# Changing a nanobody against a Streptomyces macro domain protein

The target is the macro domain-containing protein in the sno 5' region of Streptomyces nogalater.

Target sequence: MTTITLVQGDITRQHADALVNAANSSLLGGGGVDGAIHRRGGPAILAECRALRASRYGEGLPTGRAVATTAGDLDARWVIHTVGPVWSSTEDRSDLLASCYRESLRLAGELGARTVAFPALSTGVYRWPMGDAARIAVETVRTTPTAVEEVRFVLFDTHAYDTFARELGDAGHAGHAGHPG

Starting nanobody, numbered sequentially rather than by an antibody scheme: QWQLVESGGGLVQAGGSLRLSCTASGRTFSSDAVGWYRQTAGNEREWVAYINTYDVTAYADSVKGRFTISRDNAKNTVYLQMNSLKPEDTAVYYCAAKEGPGPFGLKPRWFNSWGQGTPVTVSS

Folding the sequences together gives this model.
């Protein structure tokens, strides 16, 4: 049984077996979570990303896929890099976002990770609406068979945290006088 | 059940060079990730250099361009070539290995095989 937990904070300061990076397909770094992971994790992460780009991911990591590297100086064993889809109002890319969570959990299980920390994928510069991203994340983690014992969503700000908490069902019902379920 | 032994440390003048060796006995470590670390009195061990199972290398910013890690599988040995040494490089140097294939973090707690350390002193 996988426990889902929420933390408001900085994913680069988490203690976990695996930390998931919101990567771009180049694997060579960027802004946001990706920049913070490379900056705090140090140069070994980028060195392994470059080796992947020189070999089996020569054309980049496809959207919805995941790959692991050293976690460098982060307080983790692995970084799992995954590439989320860019939001589109005219094309439903939800399966690709769900695939990021499924593929990251599959890989975490193969590595023997017991704890995995996720950011809110695709909600930064990729502009996925937070409510829909949270729904997809929670539903996918709940329905994906995995040996991972804890999935931790690490949300940067209060808005993201509250949105994920609502999807987990932590809010009570307004006007309910009886027992919450 | 198996051991790592560092050698090659010593006293050297600033600007000089040393080559450290990390040799395994009791098993081959050609498929292991190997890291070099250093420690000064009163401080935690600091990561210096890393070579993974595919010979991908990485270096701490403080040593990049001056230090080179390499592997010689025929001798079951990993080397740290240290050039342009500075007094700030003075430390006890340790090698560490992670058993088994695949990527792994660089924090000391992830390594279960360590050498005893070899002191390096760089005089000004």
């Amino acid at each position: 049984m996988t426990t889902i937990t929420l933390v408001q904070g900085d994913i680069t300061r988490q203690h976990a077996d695996a930390l998931v990076n919101a990567a771009n397909s180049s694997l060579l770094g960027g802004g946001g979570v990706d920049g913070a992971i490379h900056r705090r994790g140090g140069p070994a992460i980028l060195a392994e990303c470059r080796a992947l780009r020189a070999s089996r991911y020569g054309e980049g990591l496809p959207t919805g896929r995941a790959v692991a590297t050293t976690a460098g100086d982060l307080d983790a064993r692995w970084v799992i890099h995954t590439v989320g889809p860019v939001w589109s109002s005219t094309e439903d890319r939800s399966d690709l976002l769900a695939s990021c969570y499924r593929e990251s959990l599959r890989l975490a299980g193969e590595l023997g990770a017991r704890t995995v920390a996720f950011p809110a994928l695709s909600t930064g510069v990729y502009r996925w609406p937070m409510g829909d991203a949270a729904r997809i994340a929670v539903e996918t983690v709940r329905t994906t068979p995995t040996a991972v014992e804890e999935v931790r969503f690490v949300l940067f700000d209060t808005h993201a945290y509250d949105t994920f908490a609502r999807e987990l069902g932590d809010a009570g019902h307004a006007g309910h006088a009886g027992h919450p379920g | 059940q198996w051991q790592l032994v560092e050698s090659g440390g010593g006293l050297v003048q600033a600007g000089g060079s040393l080559r450290l060796s990390c040799t395994a006995s009791g098993r081959t470590f050609s498929s292991d990730a190997v890291g070099w670390y250093r420690q000064t009195a009163g401080n935690e061990r600091e990561w210096v250099a890393y070579i993974n199972t595919y010979d991908v290398t990485a270096y701490a910013d403080s040593v990049k361009g001056r230090f080179t890690i390499s592997r010689d599988n025929a001798k079951n040995t990993v080397y740290l070539q240290m050039n342009s040494l500075k007094p700030e490089d003075t430390a006890v140097y340790y090698c560490a290995a992670k058993e088994g294939p695949g990527p792994f973090g660089l924090k000391p707690r992830w390594f279960n095989s360590w050498g005893q350390g070899t002191p390096v002193t760089v005089s000004s």

Every structure and effect on binding described here comes from computation, and none has been measured.

## Proline 103 to serine

Changing proline 103 to serine in the nanobody's CDR3 loop is predicted to be advantageous. Proline rests against target Ala68, Thr69, Thr70 and Trp78. Serine keeps only the Thr70 packing and a backbone hydrogen bond to Trp78, but adds a hydrogen bond to target Glu48, which may outweigh the lost contact. This variant becomes the working design.

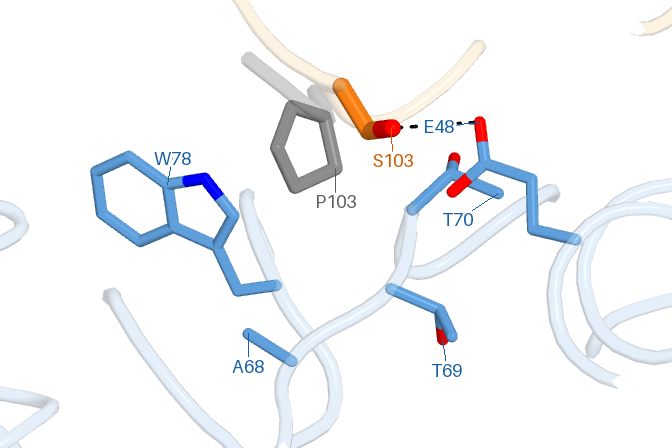
Proline 103 to serine, with the old side chain gray, the new one orange, and target residues including Glu48, Thr70 and Trp78 blue. Dashes in these pictures mark polar contacts in a single prediction; the description keeps to bonds found in a majority of the models.

## Tryptophan 110 to tyrosine

Computed binding goes up slightly on changing tryptophan 110 to tyrosine in CDR3. Both rings lie against target Ala76 and Arg77 and hydrogen bond to the Ala76 backbone. Tyrosine trades contact with target His15 for packing and hydrogen bonds at Asp75, a plausible source of the small gain. The change is carried forward.

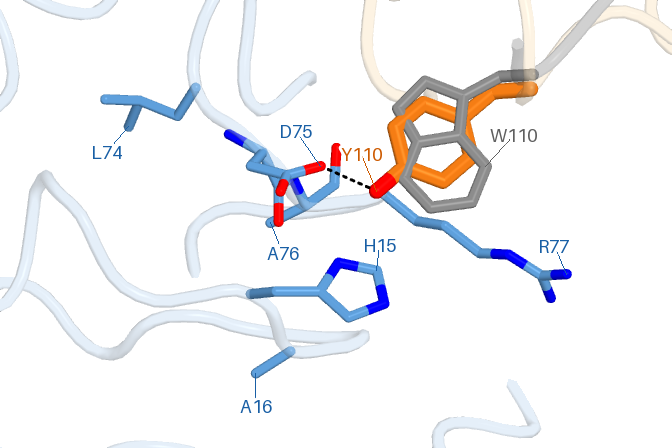
Tryptophan 110 to tyrosine, beside target His15, Asp75, Ala76 and Arg77.

## Leucine 106 to histidine

Changing leucine 106 to histidine in CDR3 is predicted to be very damaging. Leucine sits against target Gly72, their backbones joined by a hydrogen bond. Histidine preserves this and adds hydrogen bonds to target Gly72 and Asp73, while binder Lys107 loses its bond to the Asp73 backbone. These contacts do not readily explain so large a drop. Leucine stays.

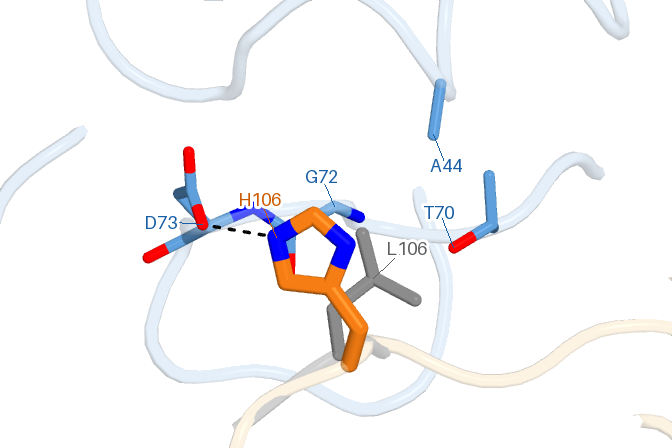
Leucine 106 to histidine, near target Gly72 and Asp73.

## Tyrosine 110 to phenylalanine

The change from tyrosine 110 to phenylalanine is predicted to be tolerated, with binding about level. Removing the hydroxyl eliminates the hydrogen bonds to target Asp75 and Ala76, yet the ring still covers both residues and Arg77. This suggests that packing matters more here than those bonds. The working design keeps tyrosine.

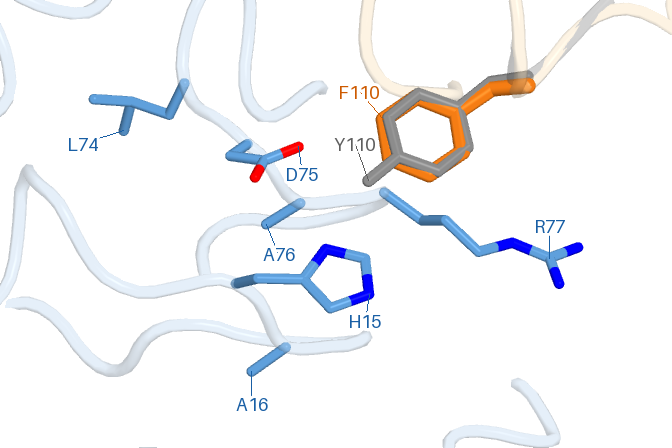
Tyrosine 110 to phenylalanine, with target Asp75, Ala76 and Arg77.

## Asparagine 52 to lysine

In CDR2, changing asparagine 52 to lysine is expected to give a much weaker binder. A hydrogen bond to target Glu48 becomes a salt bridge, but binder Val56 loses its packing against target Ala47 and Glu48, and binder Lys107 loses its bond to target Asp73. The longer side chain may pair its charge at the expense of the surrounding fit, and the change is dropped.

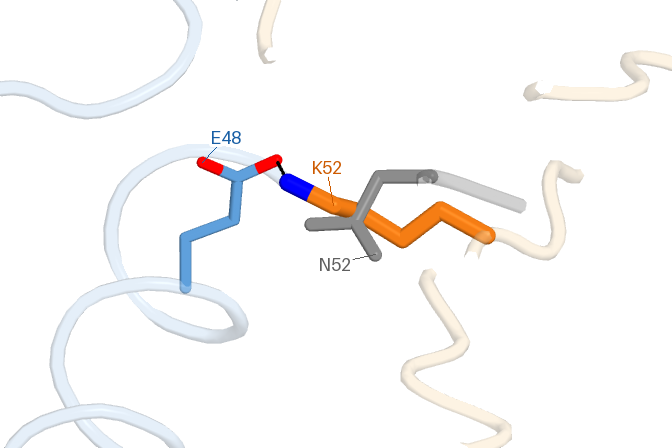
Asparagine 52 to lysine, next to target Glu48.

## Lysine 107 to tryptophan

Computed binding goes down sharply on changing lysine 107 to tryptophan in CDR3. Lysine hydrogen bonds to the backbone of target Asp73 and leans on Leu74. The tryptophan variant cannot be placed reliably, so its contacts are unknown, and a poor fit for the bulky ring is only a guess. Lysine is retained.

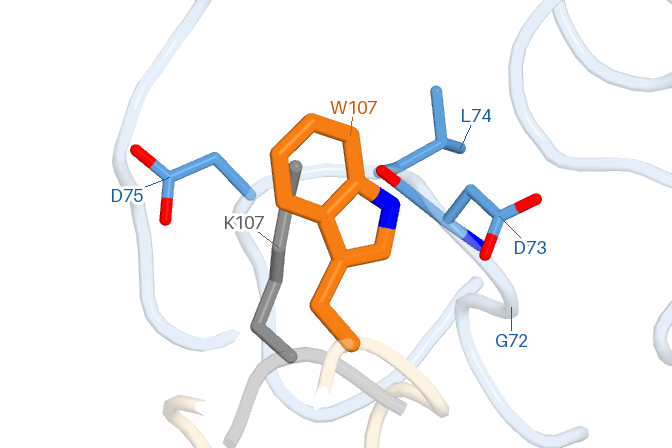
Lysine 107 to tryptophan, with target Gly72 through Asp75.

## Tyrosine 110 to methionine

Changing tyrosine 110 to methionine is predicted to be damaging. Methionine still touches target Asp75, Ala76 and Arg77, without tyrosine's hydrogen bonds. Phenylalanine lacks those too and is tolerated, so the likelier cause is the exchange of a flat, rigid ring for a flexible chain. Tyrosine remains.

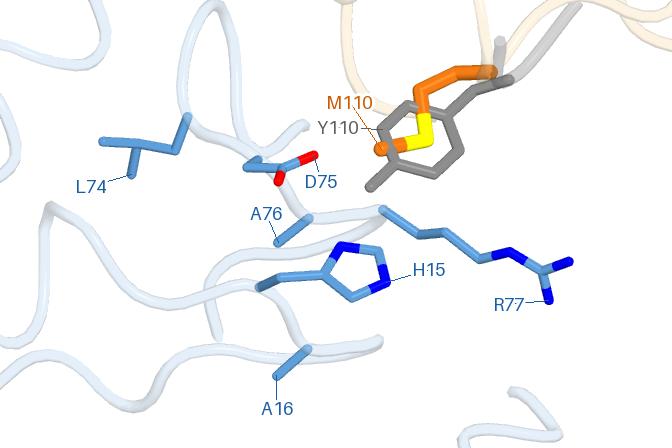
Tyrosine 110 to methionine, alongside target Asp75, Ala76 and Arg77.

## Arginine 109 to glutamate

The variant changing arginine 109 to glutamate in CDR3 is expected to be a weaker binder. Arginine forms a salt bridge with target Asp75, whereas glutamate puts a negative charge beside that acid. Repulsion probably contributes, and binder Lys107 also loses its hydrogen bond to target Asp73. The working design keeps arginine.

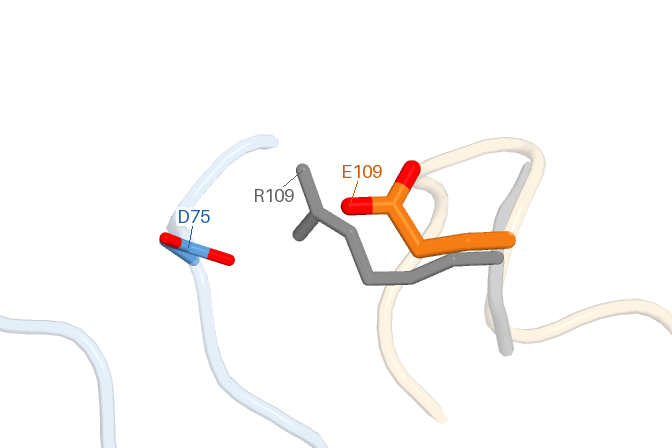
Arginine 109 to glutamate, near target Asp75.

## Tyrosine 59 to tryptophan

Computed binding is about the same after changing tyrosine 59 to tryptophan in CDR2. Either ring only grazes target Pro43, so the larger one appears to have little to grip. Binder Trp47 picks up contact with target Ala44 to no evident benefit, and the change is not kept.

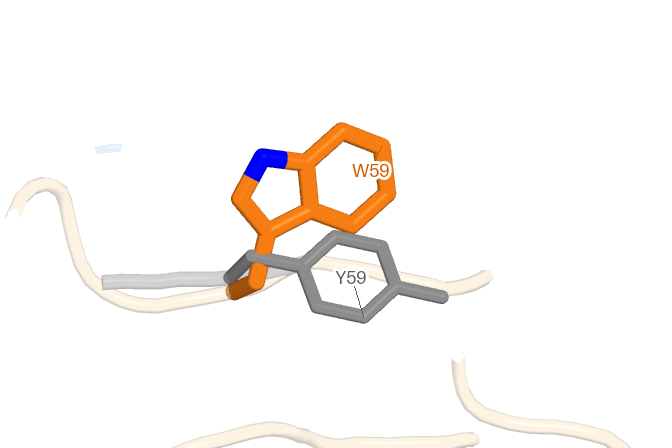
Tyrosine 59 to tryptophan, with no target residue close enough to draw.

## Arginine 109 to tyrosine

Changing arginine 109 to tyrosine is predicted to be tolerated, with no clear gain or loss. A hydrogen bond to target Asp75 replaces the salt bridge. Taken with the glutamate result, this suggests that a neutral donor can serve this acid about as well as a positive charge. Arginine stays.

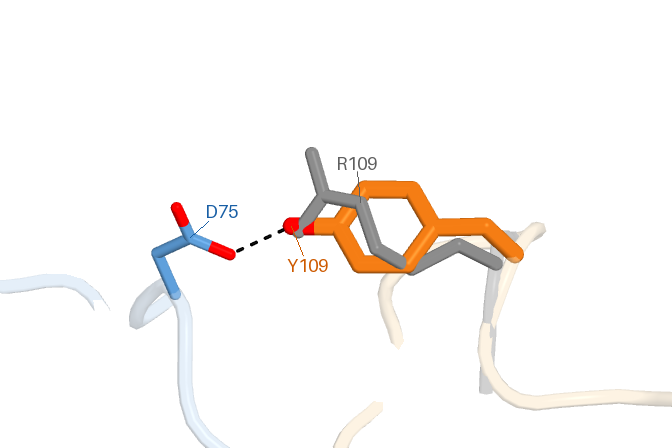
Arginine 109 to tyrosine, beside target Asp75.

## Serine 103 to asparagine

Computed binding goes down on changing serine 103 to asparagine. Asparagine hydrogen bonds to target Arg77 and touches Trp78, giving up serine's bond to Glu48 and its packing on Thr69 and Thr70. The backbone bond to target Trp78 passes to binder Gly102, suggesting that the loop shifts to accommodate the larger residue. Serine is retained.

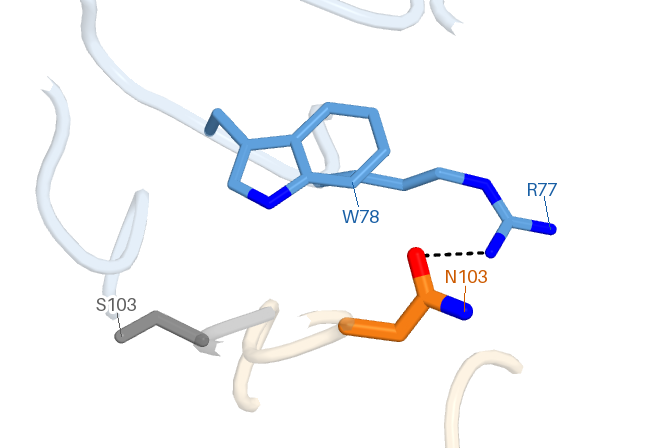
Serine 103 to asparagine, with the old binder laid onto the new pose near target Arg77 and Trp78.

## Serine 103 to tyrosine

Changing serine 103 to tyrosine is expected to make a weaker binder. The backbone bond to target Trp78 survives, and the ring lies against Glu48, Ala68 and Thr69, but the hydrogen bond to Glu48 disappears. Proline, asparagine and tyrosine all lack that bond and all trail serine, which supports its importance. The variant is set aside.

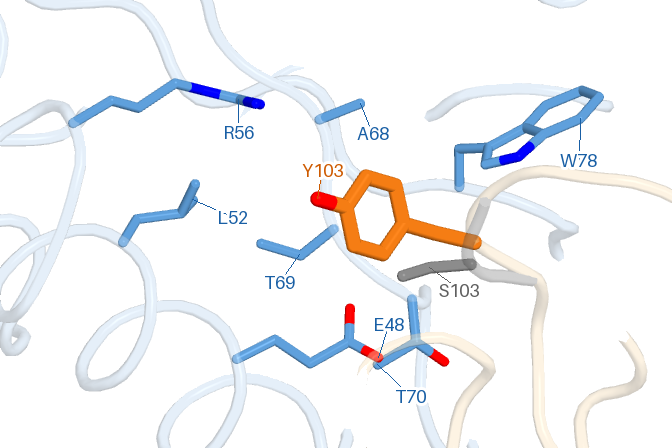
Serine 103 to tyrosine, among target Glu48, Ala68, Thr69, Thr70 and Trp78.

## Lysine 107 to arginine

The change from lysine 107 to arginine is predicted to be slightly advantageous. Arginine keeps the bond to the target's Asp73 backbone and the contact with Leu74, while adding packing and salt bridges with Asp73 and Asp75. Its broad, positively charged tip seems suited to spanning these acids. Arg107 joins the working design.

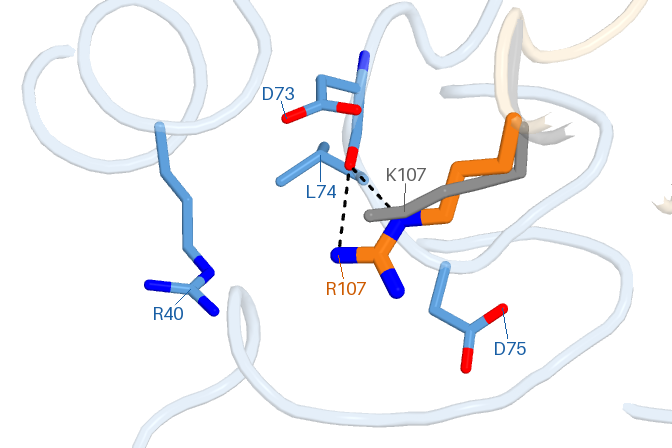
Lysine 107 to arginine, with target Arg40, Asp73, Leu74 and Asp75.

## Serine 31 to threonine

In CDR1, changing serine 31 to threonine leaves computed binding essentially unchanged. Neither residue makes lasting contact with the target. Elsewhere, binder Arg109 and Tyr110 gain hydrogen bonds to target His15, while binder Lys98 approaches the similarly charged target Arg77. The change is not carried forward.

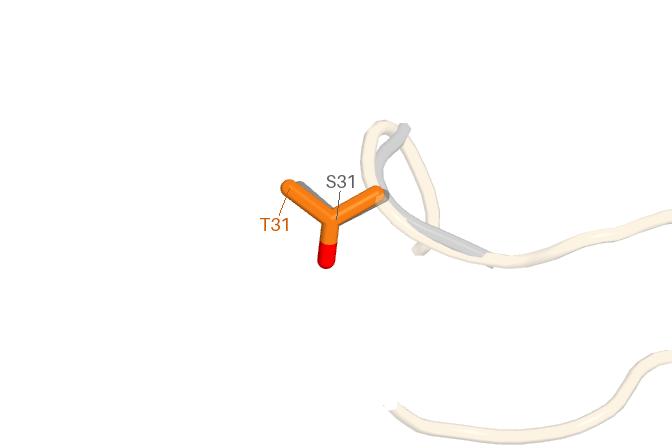
Serine 31 to threonine, with no target residue near enough to show.

## Leucine 106 to tyrosine

Changing leucine 106 to tyrosine is expected to give a far weaker binder. Tyrosine retains the contacts with target Gly72, reaches Ala44 and Asp73, and hydrogen bonds to the Gly41 backbone. As with histidine, the added contacts leave the loss unexplained, though a polar ring may be costly to bury here. Leucine remains.

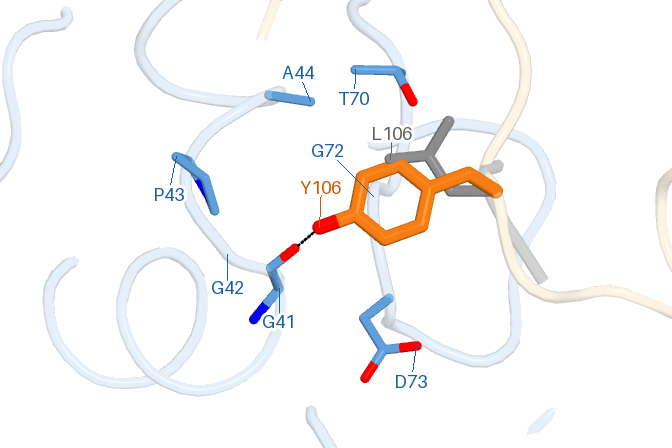
Leucine 106 to tyrosine, near target Gly41, Ala44, Gly72 and Asp73.

## Tyrosine 110 to tryptophan

Returning tyrosine 110 to tryptophan, now alongside binder Arg107, is predicted to be tolerated, with little difference in binding. Tryptophan regains packing on target His15 and lets go of Asp75, while still engaging Ala76 and Arg77. Tyrosine's earlier edge thus looks marginal or dependent on its neighbours. The working design keeps tyrosine.

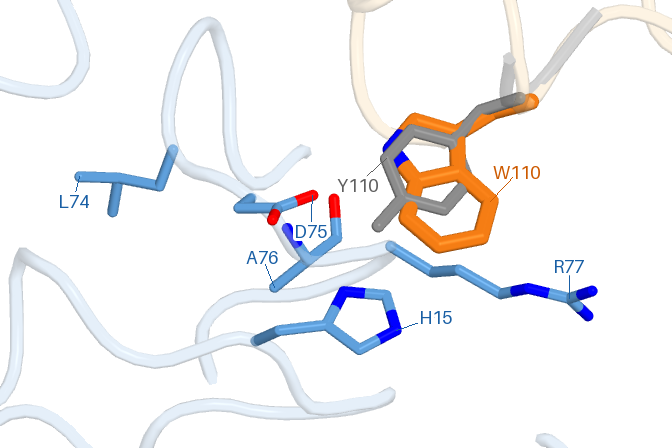
Tyrosine 110 to tryptophan, beside target His15, Asp75, Ala76 and Arg77.

## Arginine 107 to isoleucine

Computed binding goes down on changing arginine 107 to isoleucine. Isoleucine still contacts target Asp73, Leu74 and Asp75, but its hydrocarbon side chain cannot supply the salt bridges or the hydrogen bond to the Asp73 backbone. Packing alone appears to serve this acidic loop less well, and arginine stays.

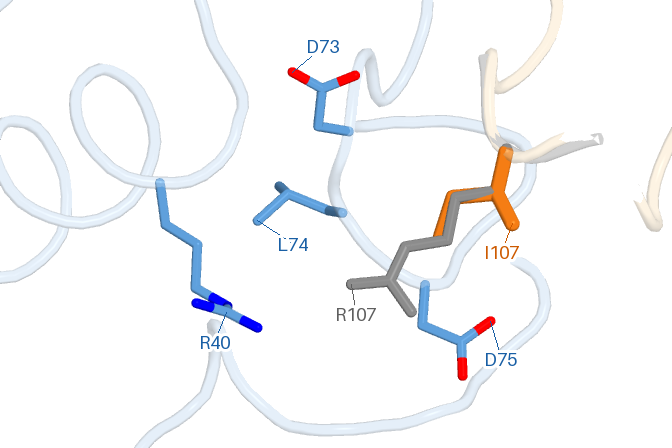
Arginine 107 to isoleucine, with target Asp73, Leu74 and Asp75.

## The final design and what the target favors

The best design combines proline 103 to serine, lysine 107 to arginine and tryptophan 110 to tyrosine. It is expected to be a much stronger binder than the starting nanobody, and its interface is modelled with confidence.

Final sequence: QWQLVESGGGLVQAGGSLRLSCTASGRTFSSDAVGWYRQTAGNEREWVAYINTYDVTAYADSVKGRFTISRDNAKNTVYLQMNSLKPEDTAVYYCAAKEGPGSFGLRPRYFNSWGQGTPVTVSS

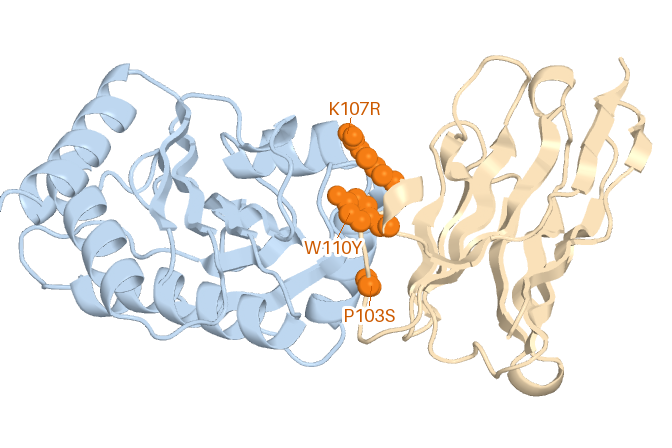
The final complex, with the target pale blue, the binder pale orange, and the changed side chains Ser103, Arg107 and Tyr110 as orange spheres.

The predictions favor a binder that engages both the target's helix around Glu48 and its stretch from Thr70 to Trp78. On the helix, binder Trp47, Val56 and Ala58 provide nonpolar packing, though none was varied. Binder Tyr50, Asn52 and Ser103 offer neutral hydrogen bond donors to target Glu48, with compact side chains preferred at 52 and 103.

Along the second stretch, binder residues 103 to 106 attach through backbone hydrogen bonds. Here the predictions favor leucine at 106, a positive charge at 107 (arginine by a small margin), a positive or neutral donor at 109 facing target Asp75, and an aromatic ring at 110.

They disfavor lysine at binder position 52, larger residues at 103, polar rings at 106, isoleucine or tryptophan at 107, a negative charge at 109 and methionine at 110. The changes at peripheral positions 31 and 59 make little computed difference, and extra contacts alone are a poor guide to predicted binding.